# Minibinder edits against ferredoxin:thioredoxin reductase

Target, a bacterial ferredoxin:thioredoxin reductase: MMPQLDMNSQEFKDELVKTEKFTDKVCESKGWVYNLNADVNEGVIMGLARHKMLFGKRFCPCFMVESDPAKEGKFKSADDRICPCKPAIEKEIPENGVCHCQIFCTPEYRAAQEA

Starting binder: SHRERLRELLREIERLMRRFRRGASDEELIREIERILREYGDLGVLPMKVKTRKEIRFELDFMEFYLRYKLSQ

Predicted starting complex, target first:
Amino acid sequence: MMPQLDMNSQEFKDELVKTEKFTDKVCESKGWVYNLNADVNEGVIMGLARHKMLFGKRFCPCFMVESDPAKEGKFKSADDRICPCKPAIEKEIPENGVCHCQIFCTPEYRAAQEA
Amino acid sequence: SHRERLRELLREIERLMRRFRRGASDEELIREIERILREYGDLGVLPMKVKTRKEIRFELDFMEFYLRYKLSQ
Repeated sequence: MMPQLDMNSQEFKDELVKTEKFTDKVCESKGWVYNLNADVNEGVIMGLARHKMLFGKRFCPCFMVESDPAKEGKFKSADDRICPCKPAIEKEIPENGVCHCQIFCTPEYRAAQEA
Repeated sequence: SHRERLRELLREIERLMRRFRRGASDEELIREIERILREYGDLGVLPMKVKTRKEIRFELDFMEFYLRYKLSQ
């Protein structure tokens, strides 16, 4: 059974603030915007913060983080799943306008959803 | 109401977690998770394609954590 993170701890609340600032910076640096569903966006930010607390890095919450059985303390395919993940950068946003987690999108994609 | 839907979803997740612990098949649990994503996706549960028992456990743990967080606000 995985250890449970205390969602009410000050440490988790602090990480939520840091993670929200981090995703703001991702949008700024990549030229992306947040998608329209605020609950989805909050879910992703919370998932990133949770992964930071559990695993030490903001692994994308839409991919499983799995210990590498050959290397204690390492995670299989983990580096390309650190937010903003490699699939989002290289394929999903360039091709579809939105990442599979639905939080980051192009301004053009967002405008089309608002219409 | 939105909060009532969150509580309903949390009860569904808790039920699935119990079935997981009692040995329900992966196929059965995957079908239920896919239904939940279709029915409740607007509430912020993340679309994760689950294929293995480890992935099922990972997704259920995240959904429970997220829903308890939302309901604590």

All structures and binding changes here came from computer predictions, not measurements.

## The middle of helix 3

With F to M at position 62 and F to Y at position 65, the predicted complex seemed far more loosely bound than the start, which remained the reference. Binder F62 had rested on target M46, G47 and P61, and F65 on target L5, M7, F12, M46 and R50. The variant could not be placed reliably, so neither edit could be singled out.

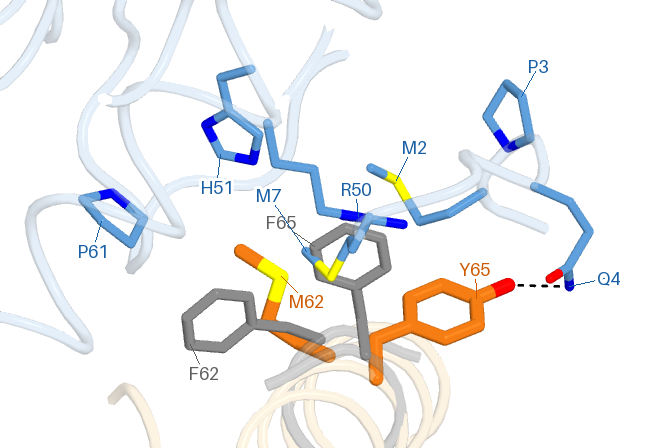
F to M at 62 and F to Y at 65 near target M7, R50 and P61, with old side chains gray, new ones orange and target residues blue. Dashes in these pictures mark polar contacts in a single prediction; a bond that most other predictions lack is treated as absent in the text.

With K to R at position 54 and F to L at position 58, the modelled binder appeared to hold less tightly. Binder K54 had touched target M64, and F58 had covered target H51, M64 and V65. Leucine may have been too small there, but this pose was also uncertain.

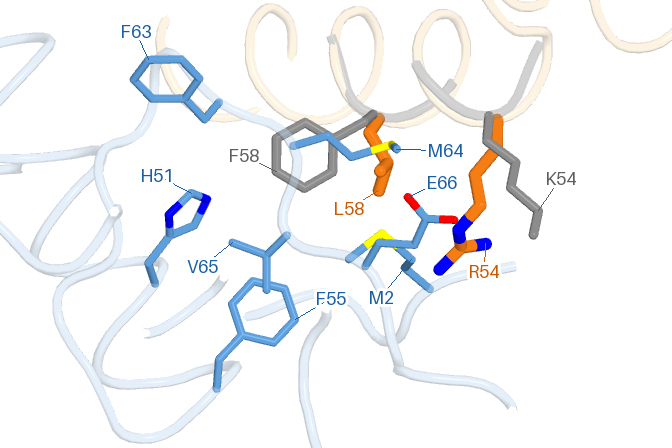
K to R at 54 and F to L at 58, overlaid on the earlier pose near target H51, M64 and V65.

For K to V at position 49 and F to H at position 62, predicted binding was much higher, and this design became the reference. Loop position 49 had no lasting target contact either way. Binder H62 only grazed target M46, G47, R50 and P61. A smaller, polar ring may suit a spot beside arginine, but the contacts did not explain the gain or separate the edits.

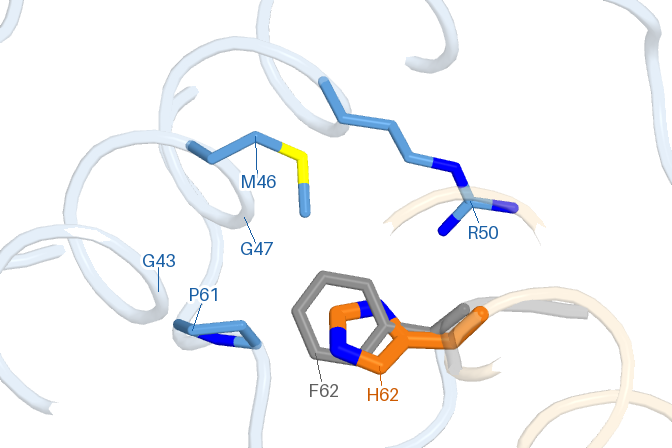
F to H at 62 near target M46, G47, R50 and P61.

## The C-terminal end

With Q to D at position 73, one would expect weaker binding than the reference. The binder's terminal glutamine had brushed target E42, whereas aspartate made no consistent contact. Shortening the side chain and adding negative charge near a glutamate probably both hurt.

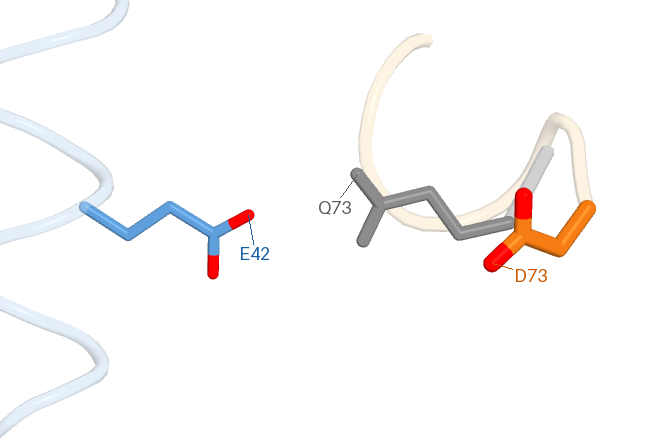
Q to D at 73 near target E42.

All told, the design with L to A at position 9 and Y to W at position 69 was predicted to bind far more strongly and became the reference. Position 9, in helix 1, made no stable target contact. Binder Y69 had touched target F12, L16 and M46; W69 kept the last two and traded F12 for M7 and E42. Binder H62 also settled against target P61. The broader ring plausibly covered this largely hydrophobic patch better, though the alanine may have contributed.

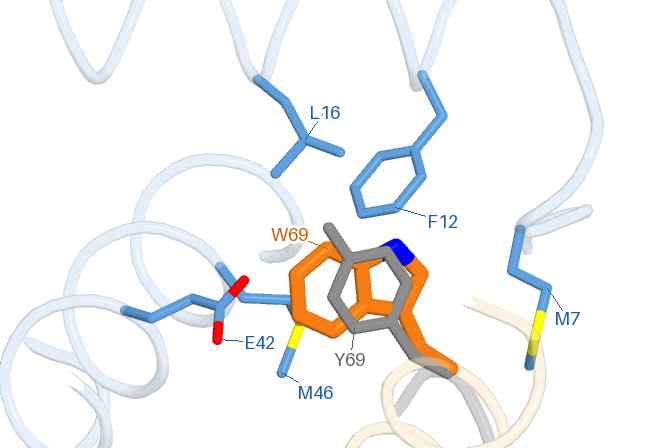
Y to W at 69 near target M7, F12, L16, E42 and M46.

## The loop and the helix 3 face

With L to P at position 46, the modelled complex seemed more tightly bound, making this the new reference. The loop leucine had lain against target G43, V44 and P61, and proline gave up those contacts. However, binder P47 now met target C62, and binder H62 met target R50. Proline restricts the backbone, so it may have held the loop in a shape that seated other residues better.

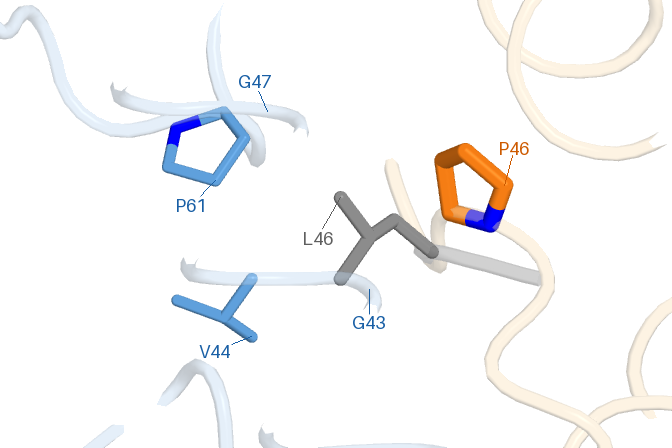
L to P at 46 near target G43, V44 and P61.

With F to A at position 58, the binder appeared to grip less tightly in the prediction. The ring had spanned target H51, F55, M64 and V65, while alanine reached only M64. A lone methyl group presumably left this aromatic and hydrophobic surface uncovered.

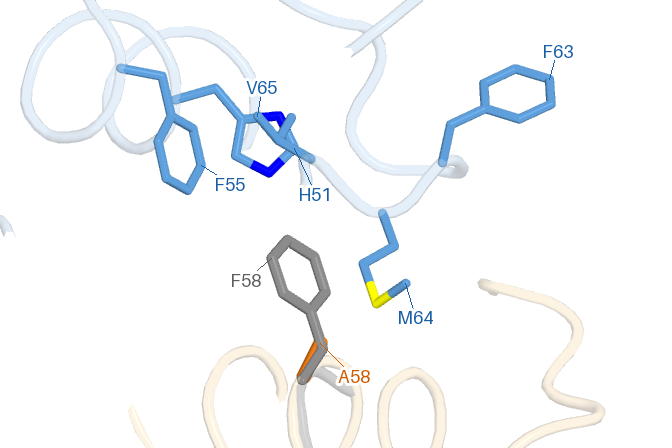
F to A at 58 near target H51, F55, M64 and V65.

For R to M at position 57 and W to M at position 69, computed binding was lower. Position 57 had no persistent target contact before or after. Binder M69 kept target M7 and M46 and picked up F12, but lost L16 and E42. A flexible chain probably replaced the flat ring poorly, even with a new hydrogen bond from binder Q73 to target E42.

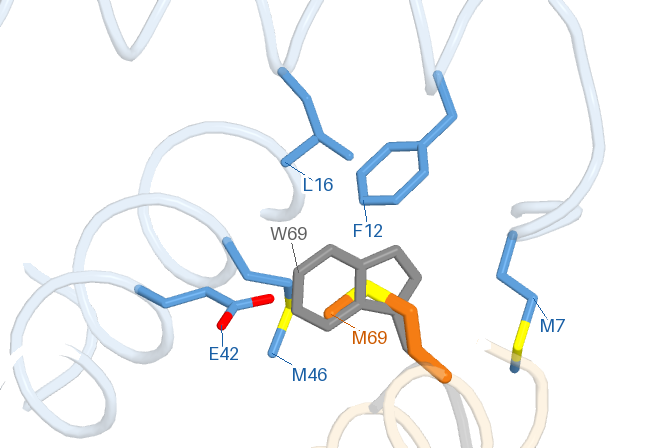
W to M at 69 near target M7, F12, L16 and M46.

With E to S at position 55, one would expect a weaker hold than the reference had. Both side chains touched target M64, so the contacts left the drop unexplained. Serine is shorter and less favorable in helices, which may have mattered.

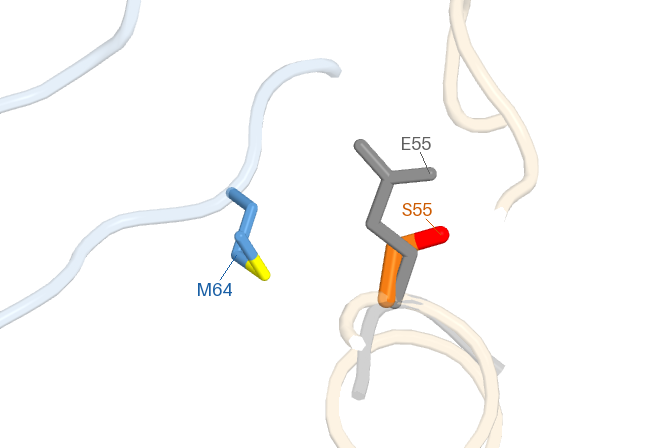
E to S at 55 near target M64.

Overall, the design with F to I at position 58 and Y to L at position 66 was predicted to bind far more weakly. Like alanine, binder I58 reached only target M64, while L66 kept the tyrosine's contacts with target G43 and M46. Binder P46 gained target P61, and K70 hydrogen-bonded to the backbone of target D39, but binder H2, M48 and K54 lost target D39, F63 and M64, respectively. Removing two rings may have shifted the whole binder.

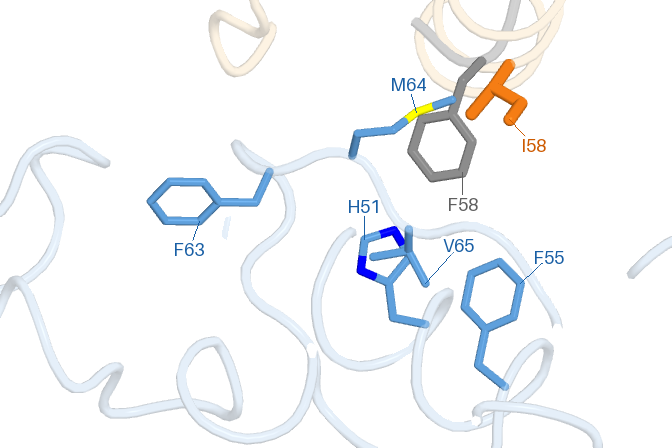
F to I at 58 near target H51, F55, M64 and V65.

With L to A at position 43 and E to K at position 55, the computed complex seemed much looser. Binder L43, in helix 2, had skimmed target D39, which alanine did not. K55 exchanged the contact with target M64 for a hydrogen bond to the backbone of target C62. That apparently could not offset the losses: binder M48 left target M64, and the hydrogen bonds from binder H2 to target D39 and from the binder's D42 backbone to target N37 disappeared.

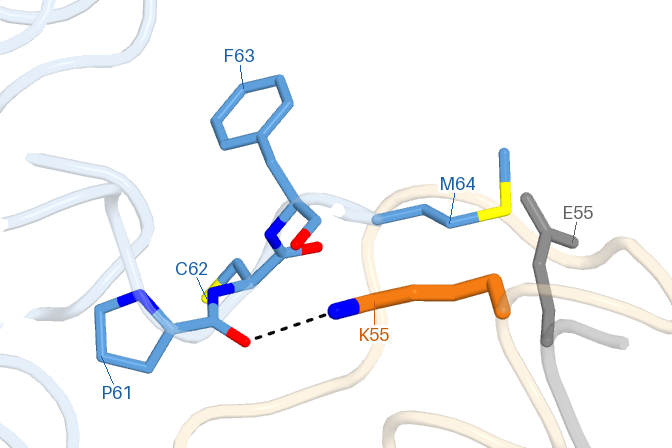
E to K at 55 near target C62 and M64.

With F to M at position 58 and W to Y at position 69, the modelled binder appeared to attach far less tightly. Binder M58 touched target M2 and M64 but missed H51, F55 and V65. Y69 regained target F12 at the expense of M7 and E42. Binder H62 formed a hydrogen bond to target R50, while M48 lost target M64. Both edited sites probably needed their larger rings.

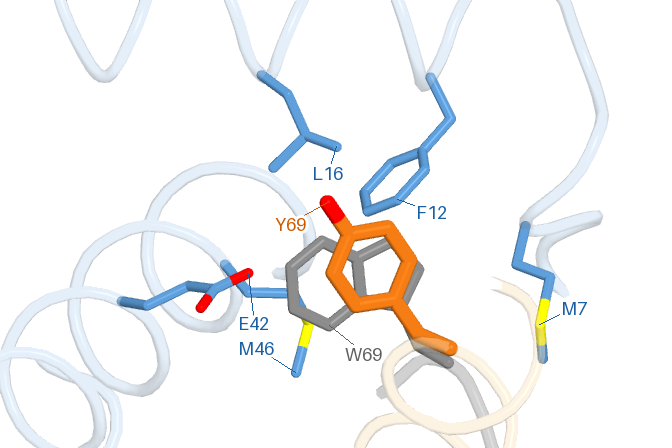
W to Y at 69 near target M7, F12, L16 and M46.

## Helix 3 and the end of helix 2

For G to V at position 41 and F to Y at position 65, predicted binding was lower. Binder position 41 only brushed target V40 either way, and Y65 had the same neighbors as F65, so the contacts gave no explanation. A hydroxyl could be unwelcome among target L5, M7, F12 and M46, or branched valine could strain helix 2.

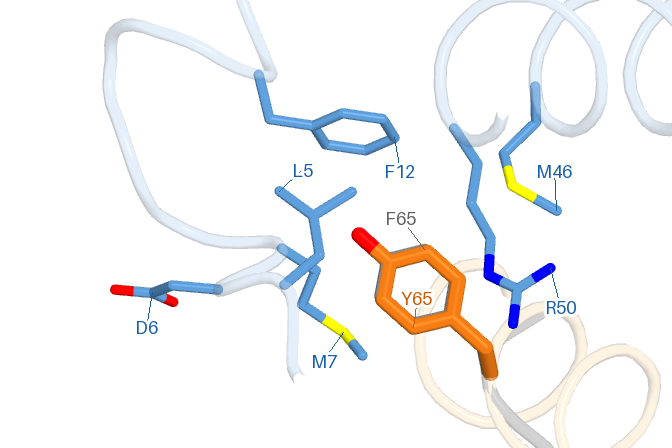
F to Y at 65 near target L5, M7, F12, M46 and R50.

With W to G at position 69 and K to I at position 70, one would expect far weaker binding than the reference. No dependable pose emerged. Glycine removed the binder's large ring, and isoleucine could not form the salt bridges that K70 had made with target D39 and E42, so two adjacent anchors were probably lost together.

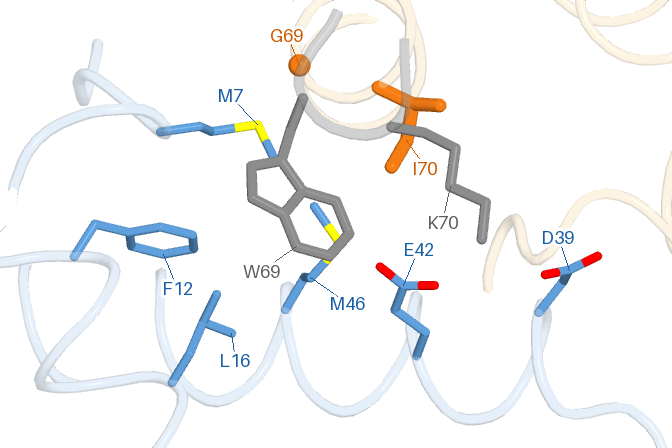
W to G at 69 and K to I at 70 near target L16, D39, E42 and M46.

All told, the design with E to V at position 55 and H to V at position 62 was computed to bind much more weakly. Binder V55 still touched target M64, and V62 kept target R50 but lost P61. Binder M48 lost target M64, although K54 gained a salt bridge with target E66. Valine favors helices poorly, and two of them may have unsettled helix 3.

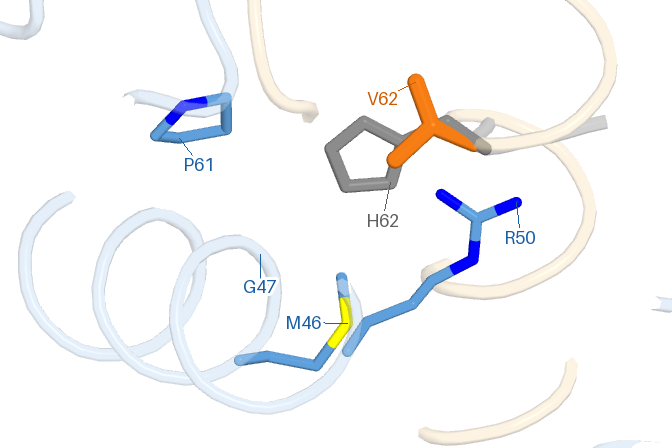
H to V at 62 near target R50 and P61.

With G to Q at position 44 and R to E at position 68, the predicted complex seemed far more loosely bound. The loop glycine had grazed target D39, V40 and G43; glutamine pressed against D39 and V40 and hydrogen-bonded to target N37. Binder E68 kept the contact with target M7. However, binder H2 and D42 lost their hydrogen bonds, and P47 left target C62. The added bulk may have displaced the loop, though the charge reversal could also have hurt.

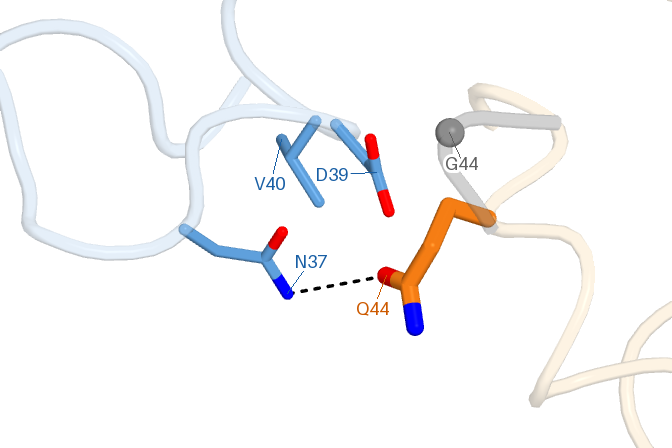
G to Q at 44 near target N37, D39 and V40.

## What the predictions favor

The best design carried L to A at 9, L to P at 46, K to V at 49, F to H at 62 and Y to W at 69. It had a confidently modelled interface and was predicted to bind far better than the start.

Final binder: SHRERLREALREIERLMRRFRRGASDEELIREIERILREYGDLGVPPMVVKTRKEIRFELDHMEFYLRWKLSQ

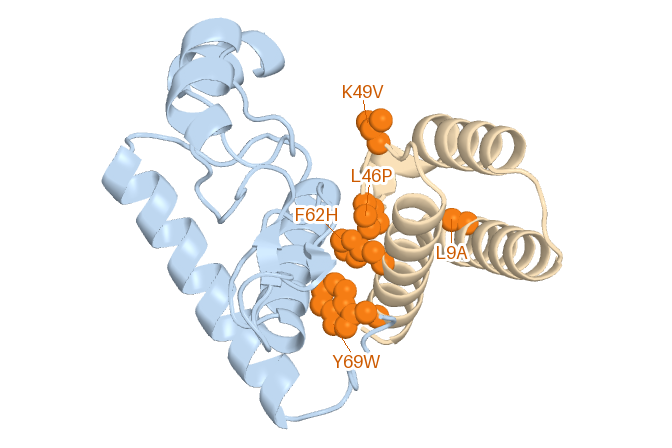
The final complex, with the target pale blue, the binder pale orange and side chains that differ from the start as orange spheres.

The predictions favored a row of rings along binder helix 3: phenylalanine at 58 against target H51, F55, M64 and V65, histidine at 62 beside target R50 and P61, and phenylalanine at 65 and tryptophan at 69 over the patch around target M7 and M46. They also favored keeping binder Y66, E55 beside target M64, and a positive K70 facing target D39 and E42. In the loop, proline at 46 was preferred, with P47 and M48 meeting target C62.

The edits to avoid were smaller side chains at 58 or 69, serine at 55 and aspartate at 73. Tyrosine at 65 and added bulk at 41 or 44 also looked unfavorable, although, like many preferences here, these rested on paired edits. New contacts repeatedly failed to raise predicted binding when existing ones were lost.